# Side-chain swaps in an antibody Fv directed at PulL

The binding site on PulL, a pullulanase secretion protein from the Klebsiella/Raoultella group, poses a problem of mixed chemistry. Acidic and basic side chains project from helices beside loops that offer nonpolar surface and exposed backbone, and a binder has to accommodate them all within one footprint.

The target sequence, which may cover only one domain, is: MNKINASPQAMLIVRLAAAQAPLHWQLFAPGEPHHEASGRWPTDDASPFPALAEQYPAWVLIPASDCAFHSLTLPAGLRKPPLQVAPFLLEEQLADDVEATHFALLHRQQAQCEIVAVQRQKMRDWLARCESLSLQPLALTPDVLALPWQPPAWSAVAGGRAVADPPPAVGRHGGGKTSG

The starting antibody Fv is: VH: EVQLQQSGPELVQPGASVKISCKTSGYTFTDHHMHWVKQSHGKSLEWIGGIYPNSGSTSYKQSFKDKATLTVDKSSSTAYMELNSLTSEDSAVYYCATISGEYWGQGTLVTVSA VL: DILLTQSPAILSVSPGERVSFSCRASQSVNFLFHWFQQRINGSPRLLIEYTDFRASGIPSRFSGSGSGTDFTLTINSVESEDIADYYCQQFHGRILTFGSGTKLEIK

The two are predicted to dock like this:
């Protein structure tokens, strides 16, 4: 058996579910096999999750079904940040008003941008749920962009880079699981 | 609707202890952290510590670890902070706050004087 | 430990002016970042939660922005009732930290 010596710090991976379904959590300890604790919350059984949520930073996975993914080309000569202009370039494609939508940059190569859009209220609800559970979110990432037990490489950088990065405009973030 | 009602002002001598209560209503007490905040006259807000009523788990600012003790009584939805070995530096208004700081108690004035 | 430094310590503006409050963290923090108003003799009042969401009942002239180490509270058109102290606050690793505060004066 080979031991791979890669050592990011231990963290929780928390998959938030749609509606009122229980969340799924997994404690990830780098360099170890997948024998880490995992489970659902809430649950009728005794659970270490409340204590783990307070102890470890969390990589939070949000439902990709609540996200819209867009590709766009920025206008030539544009000096404004991509997220400052992308909302207006995408406006006709959005299901909701631009002001009710949170945008995050997934990837940029020159003038080509990959953008994710999410309802602002959903972002707020997810963030509120994180705080109520005493989670310490490093990032909120669409679940389709992550392996079952590892975050995406673009999200592995410490320091709060996430789907929830603030747009240049007013208002962002929604969090929580409380939808009827 | 949500209310945090703190106990009344305290006038105490140096070396004594004081226990401040924060009685809550209008929300599920065990679902949210309760935090305690110190504000000396004319000074900024200073976090003391927090407690999660569901588990009783506490965290403290390092400078308060030997000064403050946080507890809860789930049956009465009441949080408590005990301050020990009081000195004049402990004279301040103390607040409880919950739900991301959306709700604050009215403050409890503690005056330590010889 | 994370330090939150607010600058300037005092802002003096005329009614109707736009004003911005700055809060800088000593290291990168997440978006569990809030702004509070405290009027004289009052308890702190939540204005902005999670960086840029207005709390319930807060007028639309208040807004928040920022990421990483730099966070801003803005009042688009200051009113006399906005005279208060303003504090930033963040949650990181189960520790809350308040900023040093900025006093808003009118005139």
């Amino acid at each position: 058996m080979n031991k791979i010596n890669a050592s990011p710090q231990a963290m929780l991976i928390v998959r938030l579910a749609a509606a009122q379904a229980p969340l799924h959590w997994q404690l990830f300890a780098p360099g170890e096999p997948h024998h880490e604790a995992s489970g659902r919350w809430p649950t009728d059984d005794a659970s270490p999750f409340p204590a783990l949520a307070e102890q470890y930073p969390a990589w939070v996975l949000i439902p990709a079904s609540d996200c819209a993914f867009h590709s766009l080309t920025l206008p030539a000569g544009l000096r404004k940040p991509p997220l400052q202009v992308a909302p207006f370039l995408l406006e006709e494609q959005l299901a909701d008003d631009v002001e009710a939508t949170h945008f995050a940059l997934l990837h940029r190569q020159q003038a080509q941008c990959e953008i994710v859009a999410v309802q602002r209220q959903k972002m707020r609800d997810w963030l509120a749920r994180c705080e109520s559970l005493s989670l310490q979110p490093l990032a909120l990432t669409p679940d389709v962009l992550a392996l079952p037990w590892q975050p995406p490489a673009w999200s592995a950088v410490a320091g709060g880079r996430a789907v929830a990065d603030p747009p240049p405009a007013v208002g962002r973030h929604g969090g929580g699981k409380t939808s009827g | 609707e949500v209310q945090l009602q703190q106990s009344g002002p305290e006038l105490v001598q140096p070396g004594a202890s004081v226990k401040i209560s924060c009685k809550t209503s209008g929300y599920t007490f065990t679902d949210h952290h309760m935090h305690w905040v110190k504000q000396s006259h004319g000074k900024s807000l200073e976090w003391i510590g927090g407690i999660y009523p569901n588990s009783g788990s506490t965290s403290y600012k390092q400078s308060f670890k030997d000064k403050a003790t946080l507890t809860v009584d789930k049956s009465s939805s009441t949080a408590y902070m005990e301050l020990n070995s009081l000195t004049s530096e402990d004279s301040a208004v103390y607040y409880c706050a919950t739900i991301s700081g959306e709700y604050w108690g009215q403050g409890t004035l503690v005056t330590v004087s010889a | 430990d994370i330090l939150l430094t607010q600058s300037p310590a005092i802002l003096s503006v005329s009614p109707g002016e736009r004003v911005s409050f700055s809060c800088r963290a000593s290291q990168s923090v997440n978006f569990l970042f809030h702004w509070f108003q405290q009027r004289i003799n009052g308890s702190p009042r939540l204005l902005i939660e999670y960086t840029d969401f207005r709390a319930s009942g807060i007028p639309s002239r208040f807004s928040g922005s920022g990421s990483g180490t730099d966070f801003t509270l803005t009042i688009n058109s200051v009113e006399s009732e906005d005279i208060a102290d303003y504090y930033c606050q963040q949650f990181h690793g189960r520790i809350l930290t308040f900023g040093s505060g900025t006093k808003l004066e009118i005139k």

All structures and effects described here are model predictions, untested by experiment. Residues are numbered sequentially along each chain, without an antibody numbering scheme. Each variant is compared with its parent, the best design so far, and a swap is carried forward only if it improves on that parent.

## Light F53L

Light F53, in CDR-L2, rests against target R120 and R124. With F53L applied, binding to the target is predicted to be greatly reduced. The variant has no reliable pose, but leucine plausibly lacks the flat face that lets a ring lie along arginine side chains.

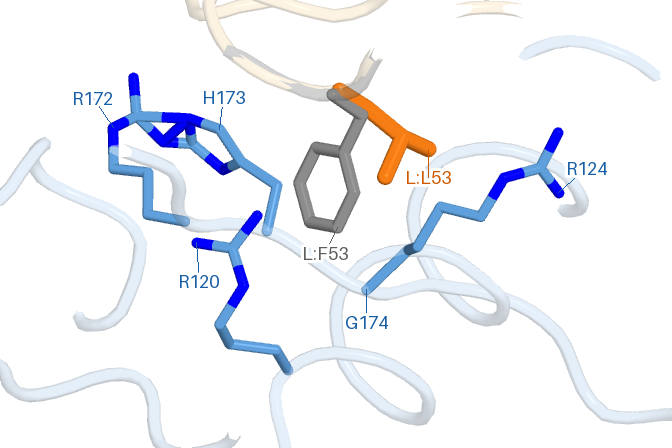
Light F53L is overlaid on the parent's pose near target R120 and R124, with the old side chain gray, the new one orange and target residues blue. Only one of the repeated predictions is pictured each time, with dashes for its possible hydrogen bonds; the discussion ignores those that don't recur across predictions.

## Light H34N

Light H34, in CDR-L1, hydrogen-bonds to target E131. Versus the parent, the H34N variant is predicted to be much the weaker binder. Its position on the target is uncertain. Asparagine can also donate a hydrogen bond, but may be too short to reach the carboxylate.

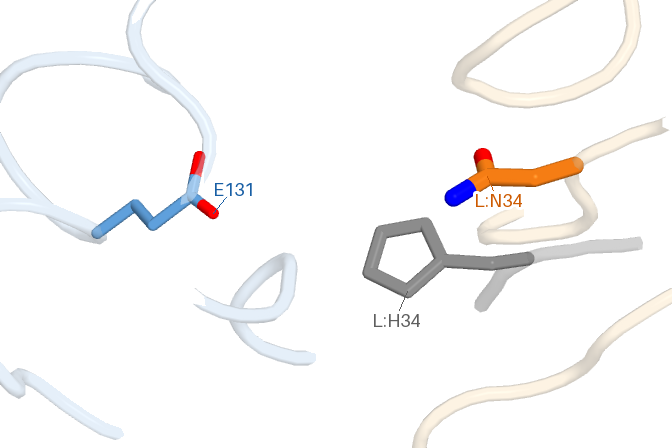
Light H34N is shown with target E131.

## Light D52Y

Light D52, in CDR-L2, only grazes target R120. Judged against the parent, the D52Y variant's modelled hold on the target is far looser. No dependable complex emerges. The swap may forfeit a useful attraction to the arginine, add too much bulk, or both.

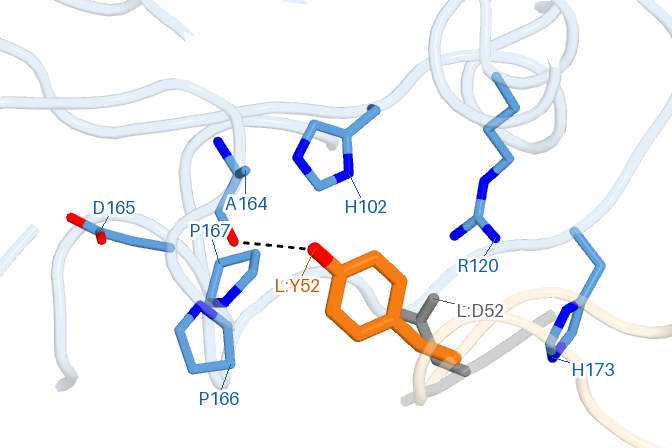
Light D52Y is shown with target H102, R120 and A164 to P167.

## Heavy H33S

Heavy H33, in CDR-H1, makes marginal contact with target S134. Our model suggests that H33S hinders recognition of the target. The variant cannot be placed with confidence, and so faint an original contact does not explain the loss.

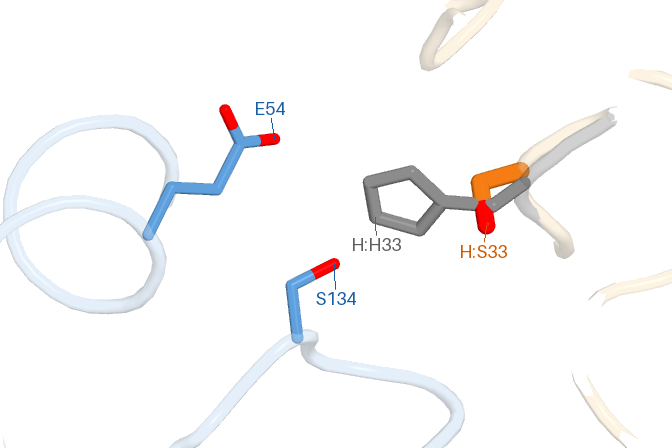
Heavy H33S is overlaid on the parent's pose near target E54 and S134.

## Light F53M

Methionine replaces the light F53 ring that lies against target R120 and R124. If the binder undergoes F53M, its complex is expected to form less readily. The geometry is unresolved, though a long, flexible side chain may be only a partial substitute for an aromatic face.

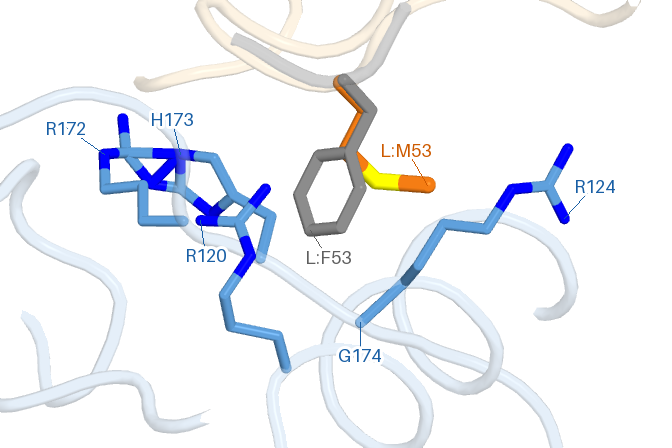
Light F53M is overlaid on the parent's pose near target R120 and R124.

## Light G93P

Light G93, in CDR-L3, just brushes target Q136. With G93P applied, predicted binding falls sharply. No trustworthy pose results. Proline restricts the backbone and removes its amide hydrogen, either of which could disturb this loop.

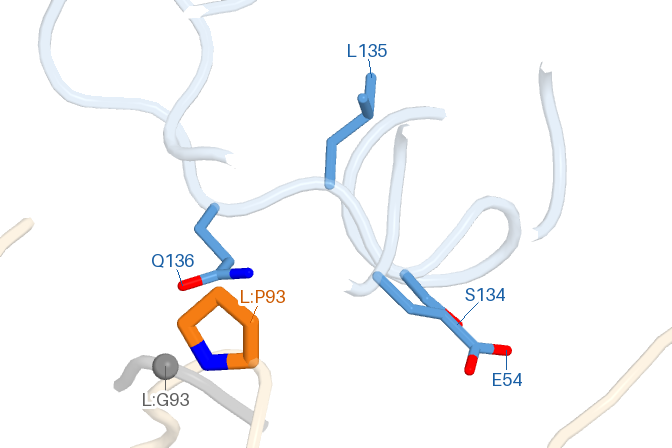
Light G93P is overlaid on the parent's pose near target E54 and S134 to Q136.

## Light E49W

Light E49, a framework residue, lies against target R124 and forms a salt bridge with it. Versus the parent, the E49W variant is computed to be by far the weaker binder. Its contacts are uncertain, but tryptophan cannot keep the charge pair and may crowd its neighbours.

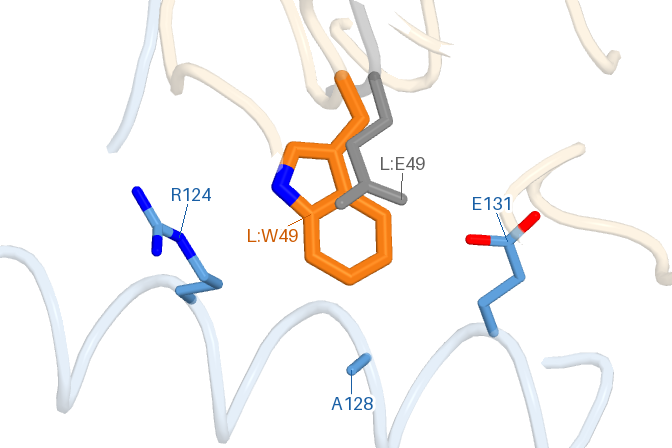
Light E49W is shown with target R124, A128 and E131.

## Light R94Y

Light R94, in CDR-L3, leans on target E54. Judged against the parent, the R94Y variant's predicted hold is much looser. The model settles on no clear arrangement. Removing a positive charge beside the glutamate is a likely cause.

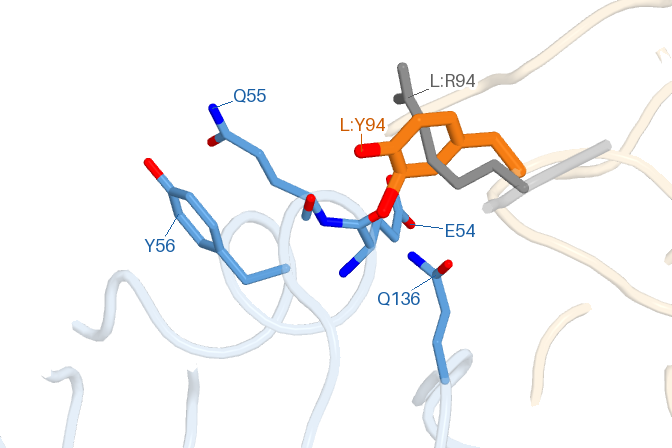
Light R94Y is shown with target E54, Q55, Y56 and Q136.

## Light H34Y

Tyrosine replaces light H34, a hydrogen-bond partner of target E131. Our model suggests that H34Y severely hinders recognition of the target. Without a reliable structure the reason is tentative: a larger, rigid, neutral ring may be unable to aim its hydroxyl at the carboxylate.

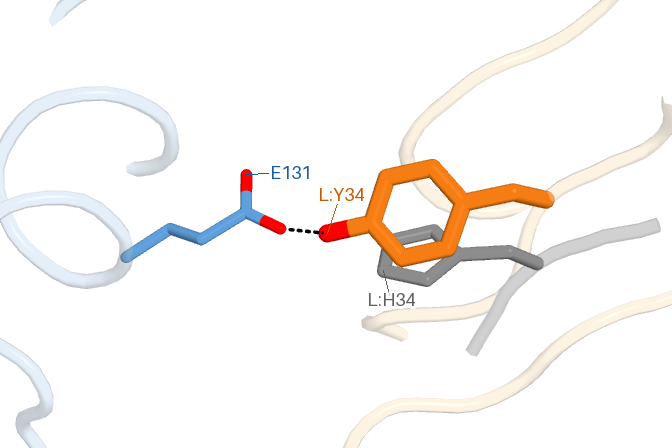
Light H34Y is shown with target E131.

## Light F53T

Threonine takes the place of light F53 against target R120 and R124. If the binder undergoes F53T, its complex is predicted to form far less readily. No new contacts can be assigned. A short, branched side chain probably covers little of either arginine.

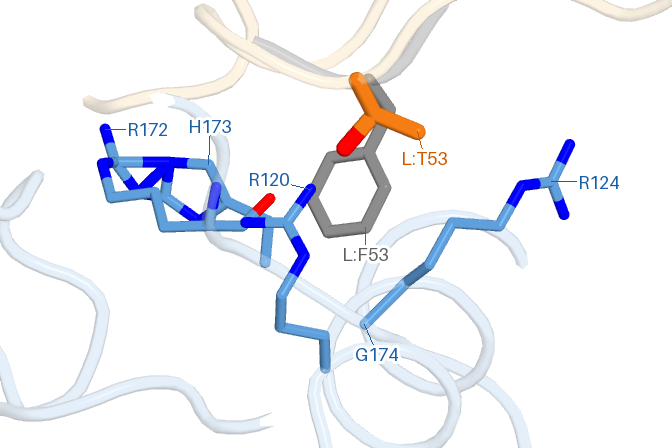
Light F53T is overlaid on the parent's pose near target R120 and R124.

## Heavy S100Y

Heavy S100, in CDR-H3, hydrogen-bonds to target E131. With S100Y applied, binding is expected to be greatly reduced. The pose is undetermined, but tyrosine may not fit where serine's small hydroxyl does. The starting design remains the parent.

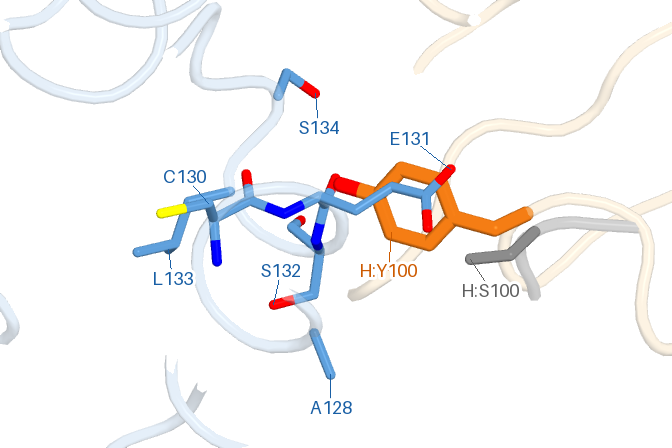
Heavy S100Y is overlaid on the parent's pose near target A128 and C130 to S134.

## Light H34K

Lysine replaces light H34, which hydrogen-bonds to target E131. Versus the parent, the H34K variant is predicted to be the stronger binder. Light K34 forms a salt bridge with that glutamate, the pose shifts, and light F31 gains contact with target G159. Lysine probably succeeds by combining flexible reach with a full positive charge, which neither asparagine nor tyrosine offers. This variant becomes the parent.

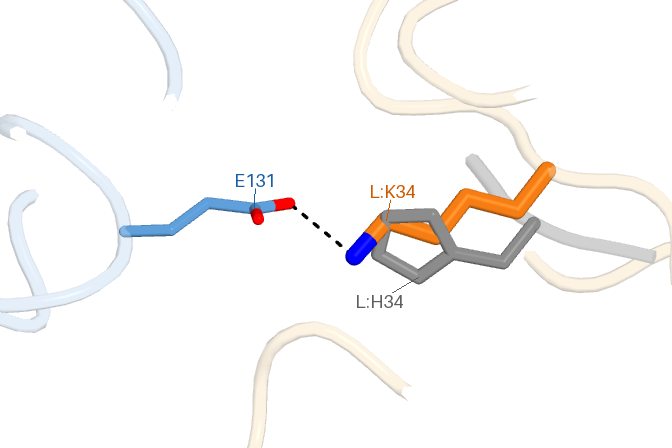
Light H34K is shown with target E131.

## Light F53Y

In the new parent, light F53 touches target M123 and L127 as well as R120 and R124. Judged against that parent, the F53Y variant's modelled hold is firmer. Light Y53 contacts just the arginines in a shifted pose, where light F91 meets target S134 and light Y50 loses a hydrogen bond to the backbone of target A128.

Tyrosine keeps the ring that leucine, methionine and threonine lack, which suggests an aromatic preference, although those swaps come from a different parent. The contacts do not explain its advantage over phenylalanine. The swap is kept alongside light H34K.

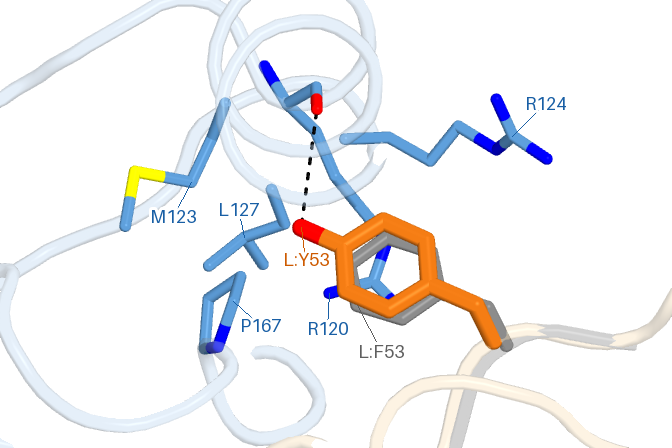
Light F53Y is shown with target R120, M123, R124 and L127, with the parent overlaid on the new pose.

## Light F91R

Light F91, in CDR-L3, sits against target S134. Our model suggests that F91R enhances recognition of the target. Light R91 hydrogen-bonds to the backbone of target L135, so the gain may come from supplying a donor to an exposed loop carbonyl, as phenylalanine cannot. The pose shifts and brings light E49 close to target E131, a pairing of like charges that is apparently tolerated. The swap joins the parent.

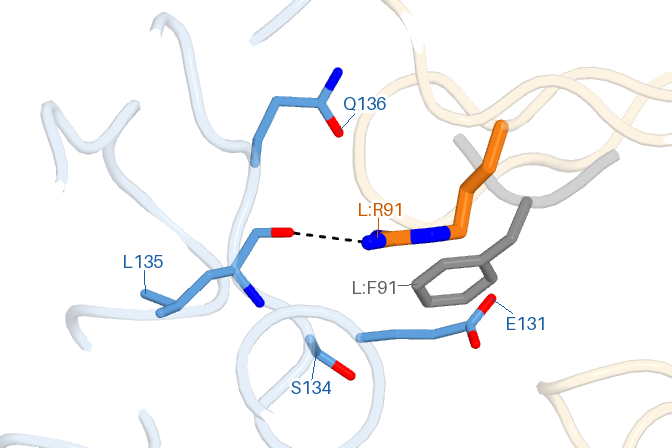
Light F91R is shown with target E131, S134, L135 and Q136.

## Light L32F

Light L32, in CDR-L1, contacts target P137. If the binder undergoes L32F, its complex is expected to form more readily. With another shift in pose, light F32 retains that contact and also reaches target C130 and E131. The larger ring probably fills the space between helix and loop more completely. The swap is retained.

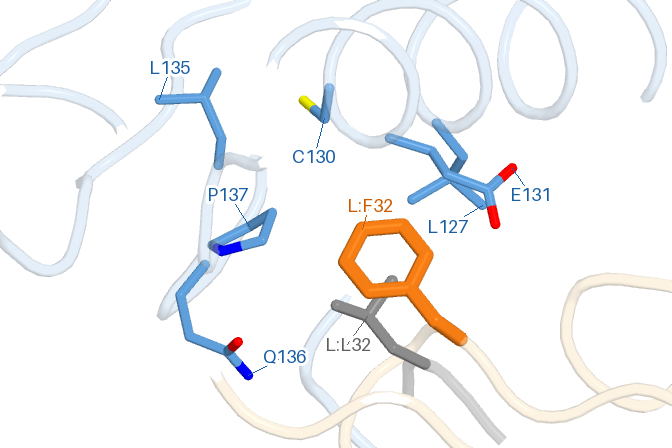
Light L32F is shown with target L127, C130, E131 and L135 to P137.

## The resulting design

The best design carries light L32F, H34K, F53Y and F91R, with the heavy chain unchanged. Its interface is confidently modelled, and it is predicted to bind far better than the starting Fv.

Its sequence is: VH: EVQLQQSGPELVQPGASVKISCKTSGYTFTDHHMHWVKQSHGKSLEWIGGIYPNSGSTSYKQSFKDKATLTVDKSSSTAYMELNSLTSEDSAVYYCATISGEYWGQGTLVTVSA VL: DILLTQSPAILSVSPGERVSFSCRASQSVNFFFKWFQQRINGSPRLLIEYTDYRASGIPSRFSGSGSGTDFTLTINSVESEDIADYYCQQRHGRILTFGSGTKLEIK

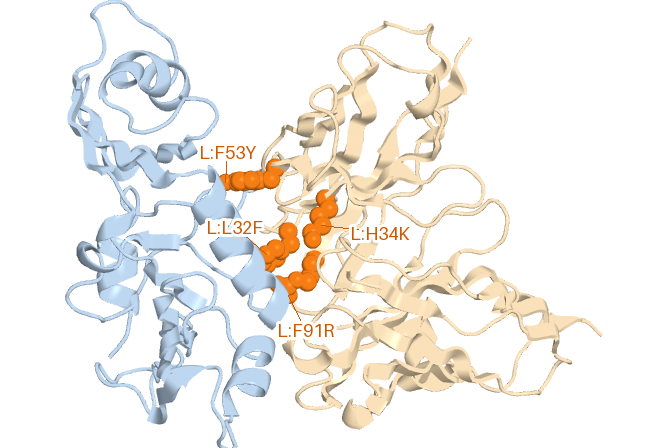
The whole complex is shown with the target pale blue, the binder pale orange and the side chains that differ from the start as orange spheres.

## What PulL wants from a binder

The predictions favor an interface carried mainly by the light chain, with opposite charges facing the target's charged residues. Light K34 pairs with target E131, light E49 with target R124, light D52 with target R120, and light R94 with target E54. Heavy H33 and S57 also hydrogen-bond to target E54.

They also favor aromatic rings around these pairs. Light Y53 covers target R120 and R124, while light Y50 lies along the helix and hydrogen-bonds to target E131 and, once more, the A128 backbone. Light F32 spans helix and loop, and light F31 covers a patch that includes target L127, P137 and L140. The target loop appears to suit polar partners, with light R91 bonding to the backbone of target L135 and the backbone of light G93 to target Q136.

The predictions disfavor nonaromatic residues at light 53, asparagine or tyrosine at light 34, proline at light 93 and serine at heavy 33. Large rings fare badly in place of the charges at light 49, 52 and 94 or the small serine at heavy 100. Even a residue that scarcely meets the target in one modelled pose may be costly to replace.